# Side-chain substitutions in a nanobody against a TLDc domain

The target is a TLDc domain-containing protein from Coregonus.

Target sequence: MGGMDCSTSTLTVIRDNYGQVFGAFCPTTLRISLSYYGTGHTFLFSFSPQLQVYEWKFSNSFFVKGSPDYLAFGGGGGLFGLWLDDGLIHGRSQRCDTFDNDVLSSSDDFLINDLEVWAIS

Starting nanobody, numbered sequentially along the chain: QVQLQESGGGLVQAGGSLRLSCAASGTIADFKLMGWYRQAPGKERELVAGISFLGGTAYADSVKSRFTISRDNAKNTVYLQMNSLKPEDTAVYYCAAAYAGERGSTYWGQGTQVTVSS

This is the structural model for those sequences.
Amino acid sequence: MGGMDCSTSTLTVIRDNYGQVFGAFCPTTLRISLSYYGTGHTFLFSFSPQLQVYEWKFSNSFFVKGSPDYLAFGGGGGLFGLWLDDGLIHGRSQRCDTFDNDVLSSSDDFLINDLEVWAIS
Amino acid sequence: QVQLQESGGGLVQAGGSLRLSCAASGTIADFKLMGWYRQAPGKERELVAGISFLGGTAYADSVKSRFTISRDNAKNTVYLQMNSLKPEDTAVYYCAAAYAGERGSTYWGQGTQVTVSS
Repeated sequence: MGGMDCSTSTLTVIRDNYGQVFGAFCPTTLRISLSYYGTGHTFLFSFSPQLQVYEWKFSNSFFVKGSPDYLAFGGGGGLFGLWLDDGLIHGRSQRCDTFDNDVLSSSDDFLINDLEVWAIS
Repeated sequence: QVQLQESGGGLVQAGGSLRLSCAASGTIADFKLMGWYRQAPGKERELVAGISFLGGTAYADSVKSRFTISRDNAKNTVYLQMNSLKPEDTAVYYCAAAYAGERGSTYWGQGTQVTVSS
């Protein structure tokens, strides 16, 4: 139960099996939680195929969810902006209400070739 | 209004190095992403390297370990150090930046030619 660094921001960067590069910024440490967490400073982004930031659309507060079975960014209506399985092998991206994002990969489903998490406190 | 201006391109022999610079002018706010893209004749524009406001980077596989992206916030400038250049690196290189805000707030430079001769 030692001190938790609640001020740490994280940037998740993914390169998928199609060669696309995209990810999410979260203003908090990623964790397992029974409910959504994060703030409206959370966003999705893409470097490829286009350079784009997808910011909060004020539609809901479904920023980050860390289930035991998956990690997801953005939600609503059963759709996730970016969804990663617990093994960090399979991912999914769909247009979600939170960010009104484009599908981040070339397909709704993708495999994760590289994943990096950058932490800044 | 934001303008991005690339510089540092030119003709170089294979195995050589170049350093590209991209200076941003106008009202430069908190760009979340900046990057270098390239387009060779007859090909689609492709990502070369990207850098986030937190310093996280991403590279195309074809340039990894040879190219390094960096940014200098004091000069409002992003750089691409290109080492061990190959003829297939020949392209027009574009600087790009994305601002958080309304959708579609992405800015592009006019491009700088890099030609690598054998």

All structures and outcomes here are computed by a predictive model, not measured.

Round 1. The substitution G56I replaces a CDR2 glycine that only grazes the target's Leu11 and Trp118. Predicted affinity rises. The isoleucine packs against both residues, probably covering a hydrophobic patch that glycine, with no side chain, leaves exposed. G56I is carried forward in the best design so far.

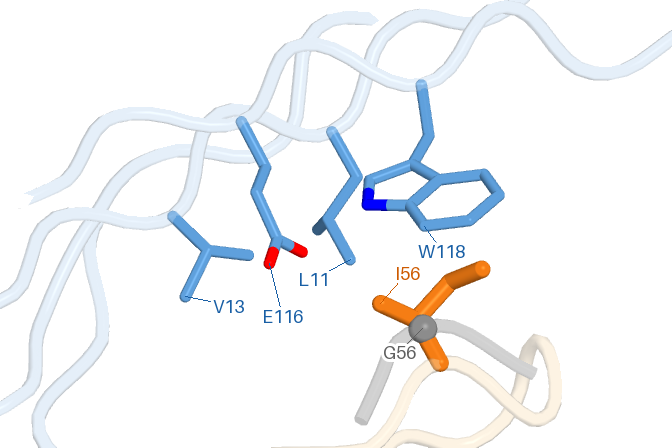
G56I, with the old residue in gray, the new one in orange and target residues Leu11, Val13, Glu116 and Trp118 in blue. These views use one predicted model apiece and draw its polar contacts as dashes; only those that persist from model to model count as bonds in the text.

Round 2. L33K changes a CDR1 leucine that sits against the target's Phe45, Phe47, Leu51 and Val53. Computed binding goes down sharply, and the model finds no reliable way to dock the variant. A charged amino group would be costly to bury among these nonpolar side chains, which may explain the loss. Leucine stays.

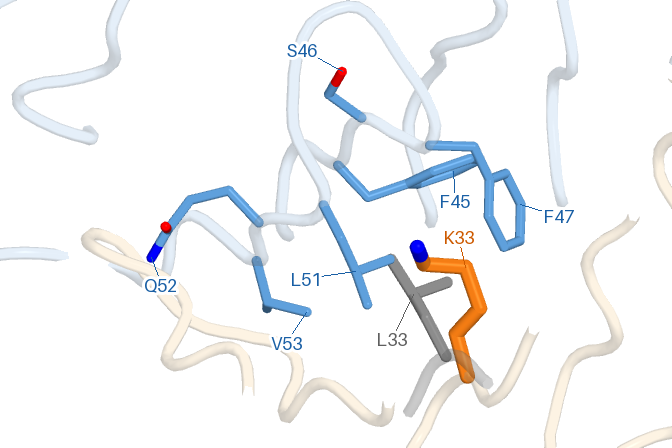
L33K overlaid on the earlier design's pose, near target residues Phe45, Phe47, Leu51 and Val53.

Round 3. Lys32, also in the binder's CDR1, lies against the target's Phe43 and Val53, and K32R makes it arginine. This is predicted to weaken binding. Arginine keeps the charge and both partners, so the contacts offer no explanation, although its broad guanidinium group may fit less comfortably. The substitution is dropped.

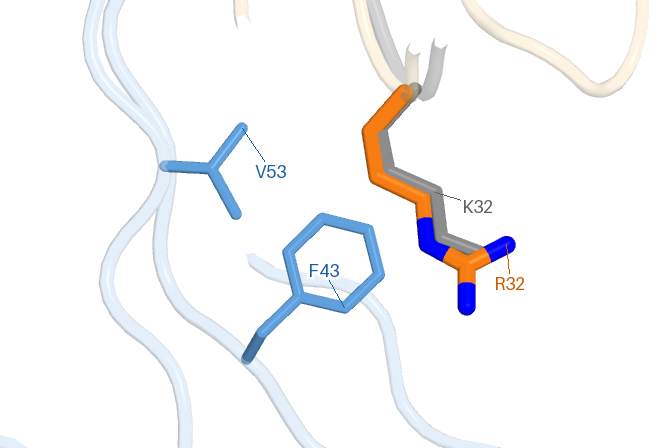
K32R beside target residues Phe43 and Val53.

Round 4. F53T exchanges a CDR2 phenylalanine whose ring meets the target's Phe25 and Phe43. The modelled interface deteriorates greatly. Threonine makes no consistent contact with the target, and the binder's Lys32 loses its hold on Phe43 as well. The ring seems both to supply aromatic packing and to steady its neighbour, and it is retained.

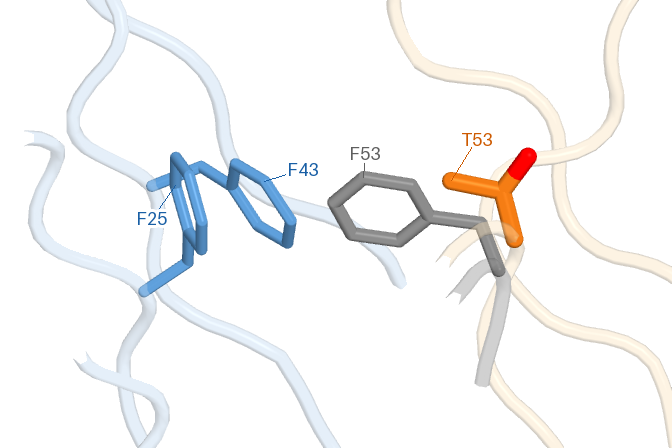
F53T with target residues Phe25 and Phe43.

Round 5. Two substitutions are combined: I56L, where isoleucine rests on the target's Leu11 and Trp118, and G101N, where a CDR3 glycine forms a backbone hydrogen bond to the target's Glu55. Predicted affinity falls steeply. The leucine keeps both partners and adds Val13, and the hydrogen bond survives, but the binder's Tyr37 loses its packing against the target's Leu51. This round alone cannot apportion the blame, and neither change is kept.

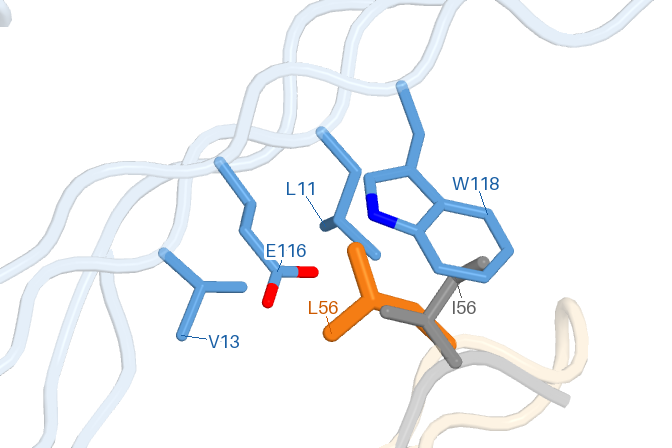
I56L among target residues Leu11, Val13, Glu116 and Trp118.

Round 6. I56L is now made alone, again replacing the isoleucine on the target's Leu11 and Trp118. It is predicted to weaken binding greatly, so it could account for the previous result without G101N. Leucine again reaches Val13 in addition to both original partners, showing that more contacts need not mean a better fit. Isoleucine, which stays, branches closer to the backbone and may suit the local shape better.

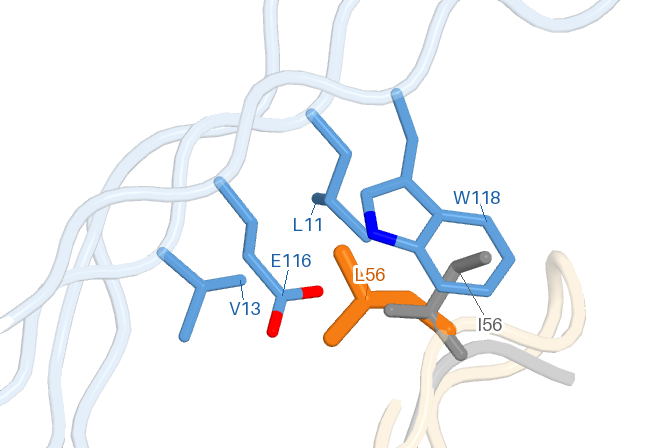
I56L as a single substitution, with target residues Leu11, Val13, Glu116 and Trp118.

Round 7. S52R alters a CDR2 serine in light contact with the target's Leu11 and Phe47. Computed binding drops heavily, and no dependable complex emerges. A long, charged side chain probably cannot be accommodated in this nonpolar space. The best design so far is unchanged.

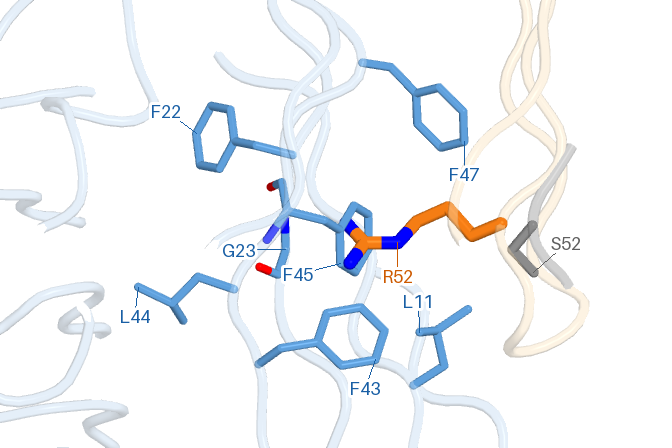
S52R superimposed on the earlier design's pose, with target residues including Leu11, Phe43, Phe45 and Phe47.

Round 8. L33A shortens the leucine that contacts the target's Phe45, Phe47, Leu51 and Val53, while G101D replaces the glycine hydrogen-bonded to the target's Glu55. The pair is expected to hurt badly, leaving the nanobody's placement uncertain. Alanine could leave a hydrophobic cavity and aspartate could repel the glutamate, but the two effects cannot be separated. Both are discarded.

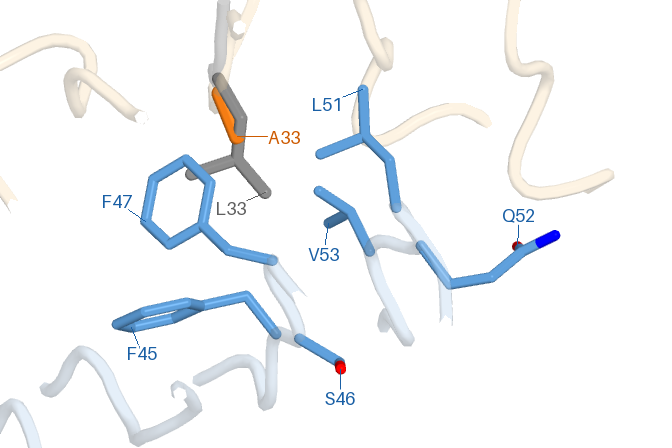
L33A with target residues Phe45, Phe47, Leu51 and Val53.

Round 9. K32R returns alongside L33V, changing the lysine on the target's Phe43 and Val53 and the leucine on its Phe45, Phe47, Leu51 and Val53. Predicted affinity falls a long way. Arginine keeps its partners, whereas valine no longer reaches Val53. The loss exceeds that from K32R alone, suggesting that the shorter side chain adds a cost of its own. Neither is adopted.

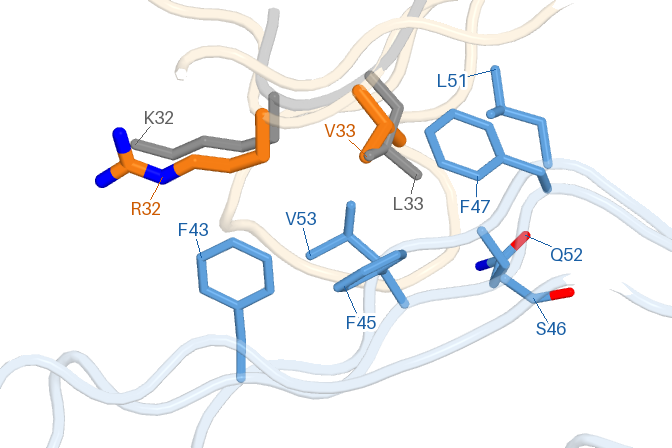
L33V and K32R with target residues Phe43, Phe45, Phe47, Leu51 and Val53.

Round 10. At the base of CDR3, A97R replaces an alanine that just brushes the target's Leu51. The modelled interface deteriorates. Arginine touches Leu51 no more firmly, although the binder's Leu54 picks up a contact with the target's Leu11. The contacts leave the decline unexplained, and alanine remains.

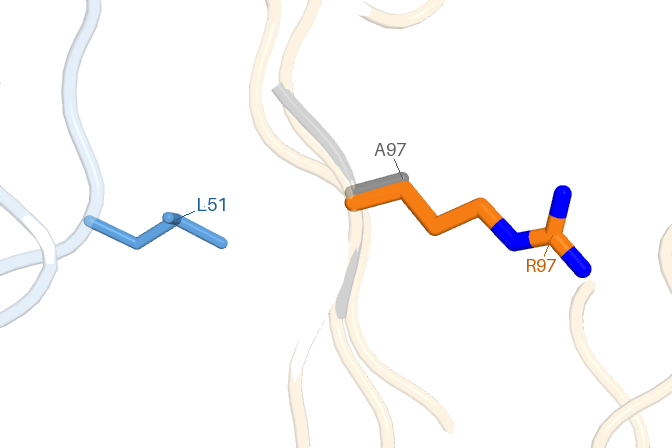
A97R near target residue Leu51.

Round 11. L33V is tested by itself, in place of the leucine that spans the target's Phe45, Phe47, Leu51 and Val53. Computed binding goes down, though less than with K32R present. Valine again misses Val53, and the binder's Tyr37 comes away from Leu51. Hydrophobic character alone appears insufficient without leucine's reach, so leucine is kept.

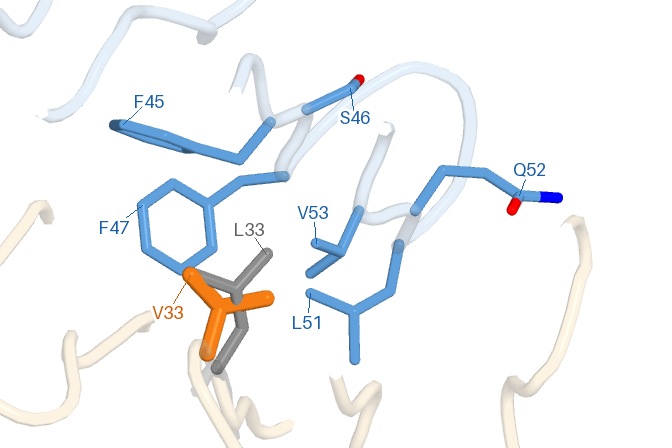
L33V alone, with target residues Phe45, Phe47, Leu51 and Val53.

Round 12. L54F changes a CDR2 leucine lying on the target's Phe25 and Ile120, and A100H changes a CDR3 alanine lying on its Glu55. Together they are predicted to weaken binding substantially. The new phenylalanine retains leucine's partners and the histidine gains a hydrogen bond to Glu55, but the binder's Phe53 loses both Phe25 and Phe43. The added ring may displace its neighbour, though neither substitution is tested alone. The pair is set aside.

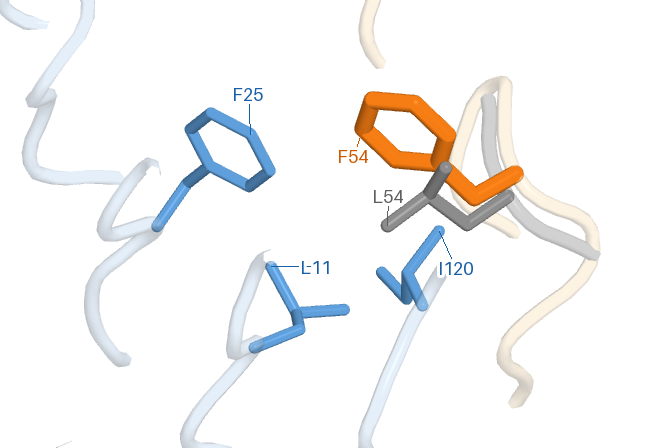
L54F with target residues Leu11, Phe25 and Ile120.

Round 13. S52T adds a methyl group to the serine that skims the target's Leu11 and Phe47, and A100G removes one from the alanine against the target's Glu55. Predicted affinity rises. Threonine now packs against Leu11 and Phe47, while glycine only brushes Val53 and Glu55. The methyl may fill a gap too small for arginine, or glycine may let CDR3 relax, and the credit cannot be divided. Both join G56I in the best design so far.

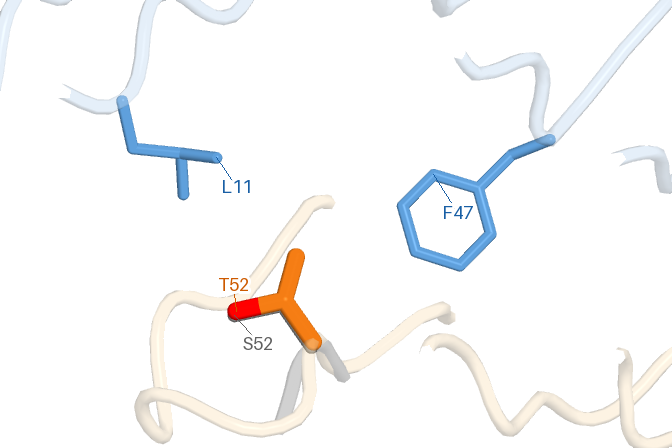
S52T with target residues Leu11 and Phe47.

Round 14. I56R replaces the isoleucine on the target's Leu11 and Trp118, and G101S replaces the glycine whose backbone bonds to the target's Glu55. The combination is expected to hurt considerably. Both sets of contacts persist, so they do not reveal the cause. A charge on the hydrophobic patch or reduced loop flexibility could be responsible. Neither change goes forward.

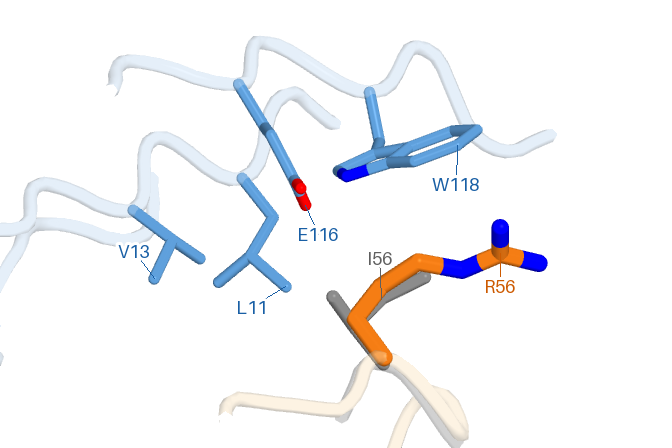
I56R among target residues Leu11, Val13, Glu116 and Trp118.

Round 15. G50A adds a side chain to a CDR2 glycine at the edge of contact with the target's Phe47, and G101K changes the glycine hydrogen-bonded to the target's Glu55. Computed binding goes down markedly. The binder's Ala50 and Ala58 now pack on Phe47, and its Arg103 meets the target's Asp100. Lysine, however, loses the backbone hydrogen bond and only grazes the target's Glu55 and Lys57. That loss or crowding at position 50 may outweigh the gains, and both glycines stay.

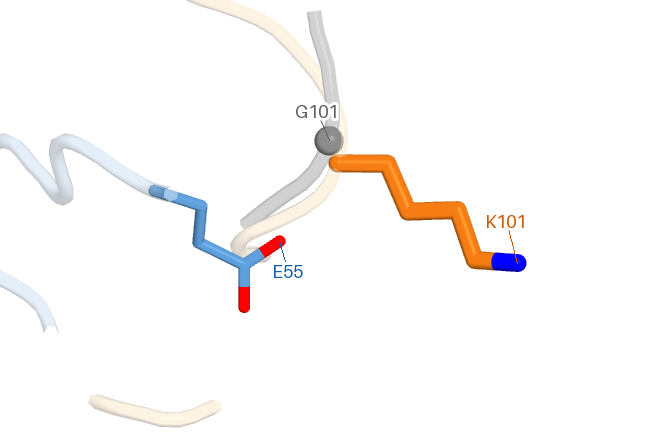
G101K beside target residue Glu55.

Round 16. G50S is paired with Y99F, altering the glycine near the target's Phe47 and a CDR3 tyrosine that lightly touches the target's Val53. The modelled interface deteriorates severely. Serine packs against Phe47, phenylalanine remains peripheral, and the binder's Leu54 gains the target's Leu11. No lost contact explains the result, and either substitution could be responsible. Both are dropped.

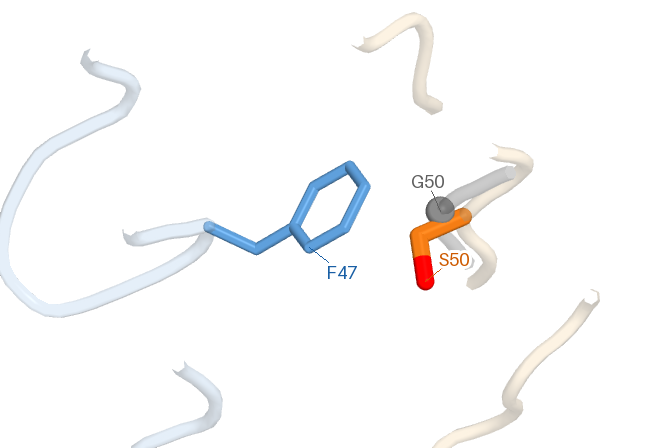
G50S beside target residue Phe47.

Round 17. G50H alone replaces the glycine next to the target's Phe47. Predicted affinity falls sharply. Histidine packs on Phe47, and the binder's Leu54 and Ile56 gain the target's Leu11 and Ile120 respectively, but the binder's Tyr37 loses the target's Leu51. All three side chains tried here contact Phe47 in poorer designs, which suggests that glycine leaves room the target's ring needs. Glycine is retained.

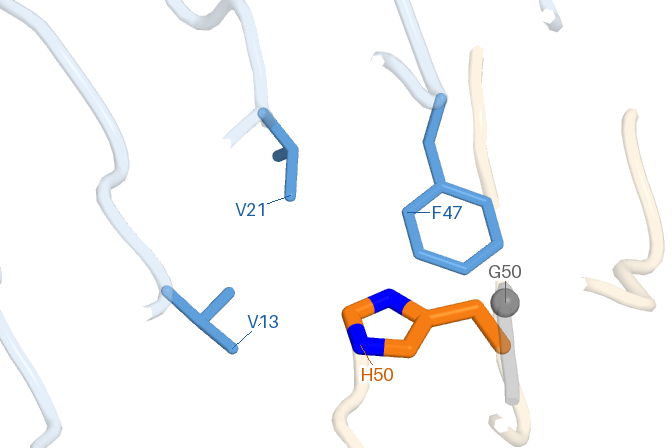
G50H with target residues Val13, Val21 and Phe47.

Round 18. L33W enlarges the leucine set against the target's Phe45, Phe47, Leu51 and Val53, and E102W replaces a CDR3 glutamate in slight contact with the target's Lys57. The pair is predicted to weaken binding drastically, and no credible docking is found. Tryptophan may be too bulky for the leucine's site, although a contribution from E102W cannot be excluded. Neither is kept.

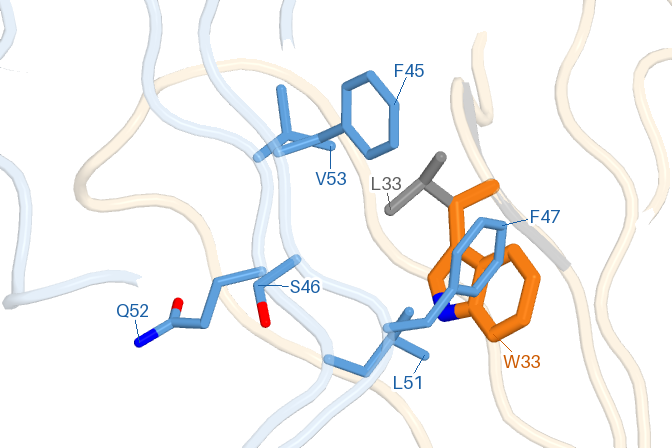
L33W placed on the earlier design's pose, with target residues Phe45, Phe47, Leu51 and Val53.

Round 19. L54Y and I56Y put tyrosines in place of the leucine on the target's Phe25 and Ile120 and the isoleucine on its Leu11 and Trp118. Computed binding goes down steeply. Both tyrosines keep those partners, and the one at 56 adds the target's Val13 and Glu116, yet the binder's Phe53 loses Phe25 and Phe43. The same loss accompanied L54F, so a ring at 54 may crowd Phe53, though it is never tested alone. The pair is not adopted.

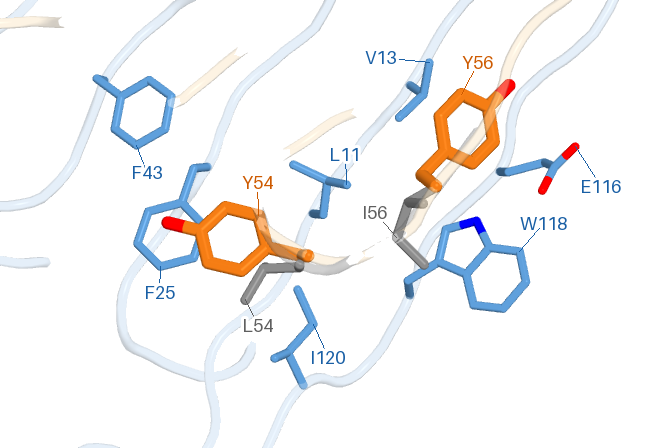
I56Y and L54Y with target residues including Leu11, Phe25, Phe43, Trp118 and Ile120.

The best design overall comes from round 13 and carries S52T, G56I and A100G. Its complex is modelled with confidence, and its predicted binding is much stronger than that of the starting nanobody.

Final sequence: QVQLQESGGGLVQAGGSLRLSCAASGTIADFKLMGWYRQAPGKERELVAGITFLGITAYADSVKSRFTISRDNAKNTVYLQMNSLKPEDTAVYYCAAAYGGERGSTYWGQGTQVTVSS

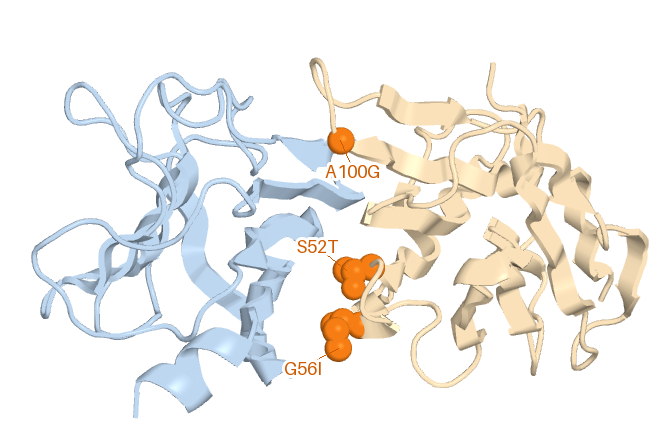
The whole final complex, with the target in pale blue, the binder in pale orange and the side chains that differ from the start as orange spheres.

The predictions favor a binder that covers this target's largely hydrophobic strand surface with closely fitted side chains. In CDR1, position 33 calls for leucine, nonpolar and long enough to span the target's Phe45, Phe47, Leu51 and Val53, and position 32 prefers lysine to arginine. In CDR2, they favor an aromatic ring at 53 against the target's Phe25 and Phe43, and isoleucine at 56 against its Leu11 and Trp118. Leucine at 54, a small residue such as threonine at 52 and glycine at 50 complete this surface, although the evidence for leucine and threonine comes only from paired substitutions.

Polar contacts supplement the packing in the final model. The binder's Tyr37 and Thr106 hydrogen-bond to the backbone of the target's Phe47 and Leu51 respectively, and the binder's Asp61 forms a salt bridge with the target's Arg15, though none of these positions is varied. The binder's Gly101 bonds to the target's Glu55, and every design replacing it fares worse, always with a second change present.

The predictions argue against long charged side chains at binder positions 33, 52 and 97, against shrinking Leu33 or Phe53, and against bulk at 50 and probably 54. Extra contacts are a poor guide on this surface, where even exchanging isoleucine for leucine carries a large predicted cost.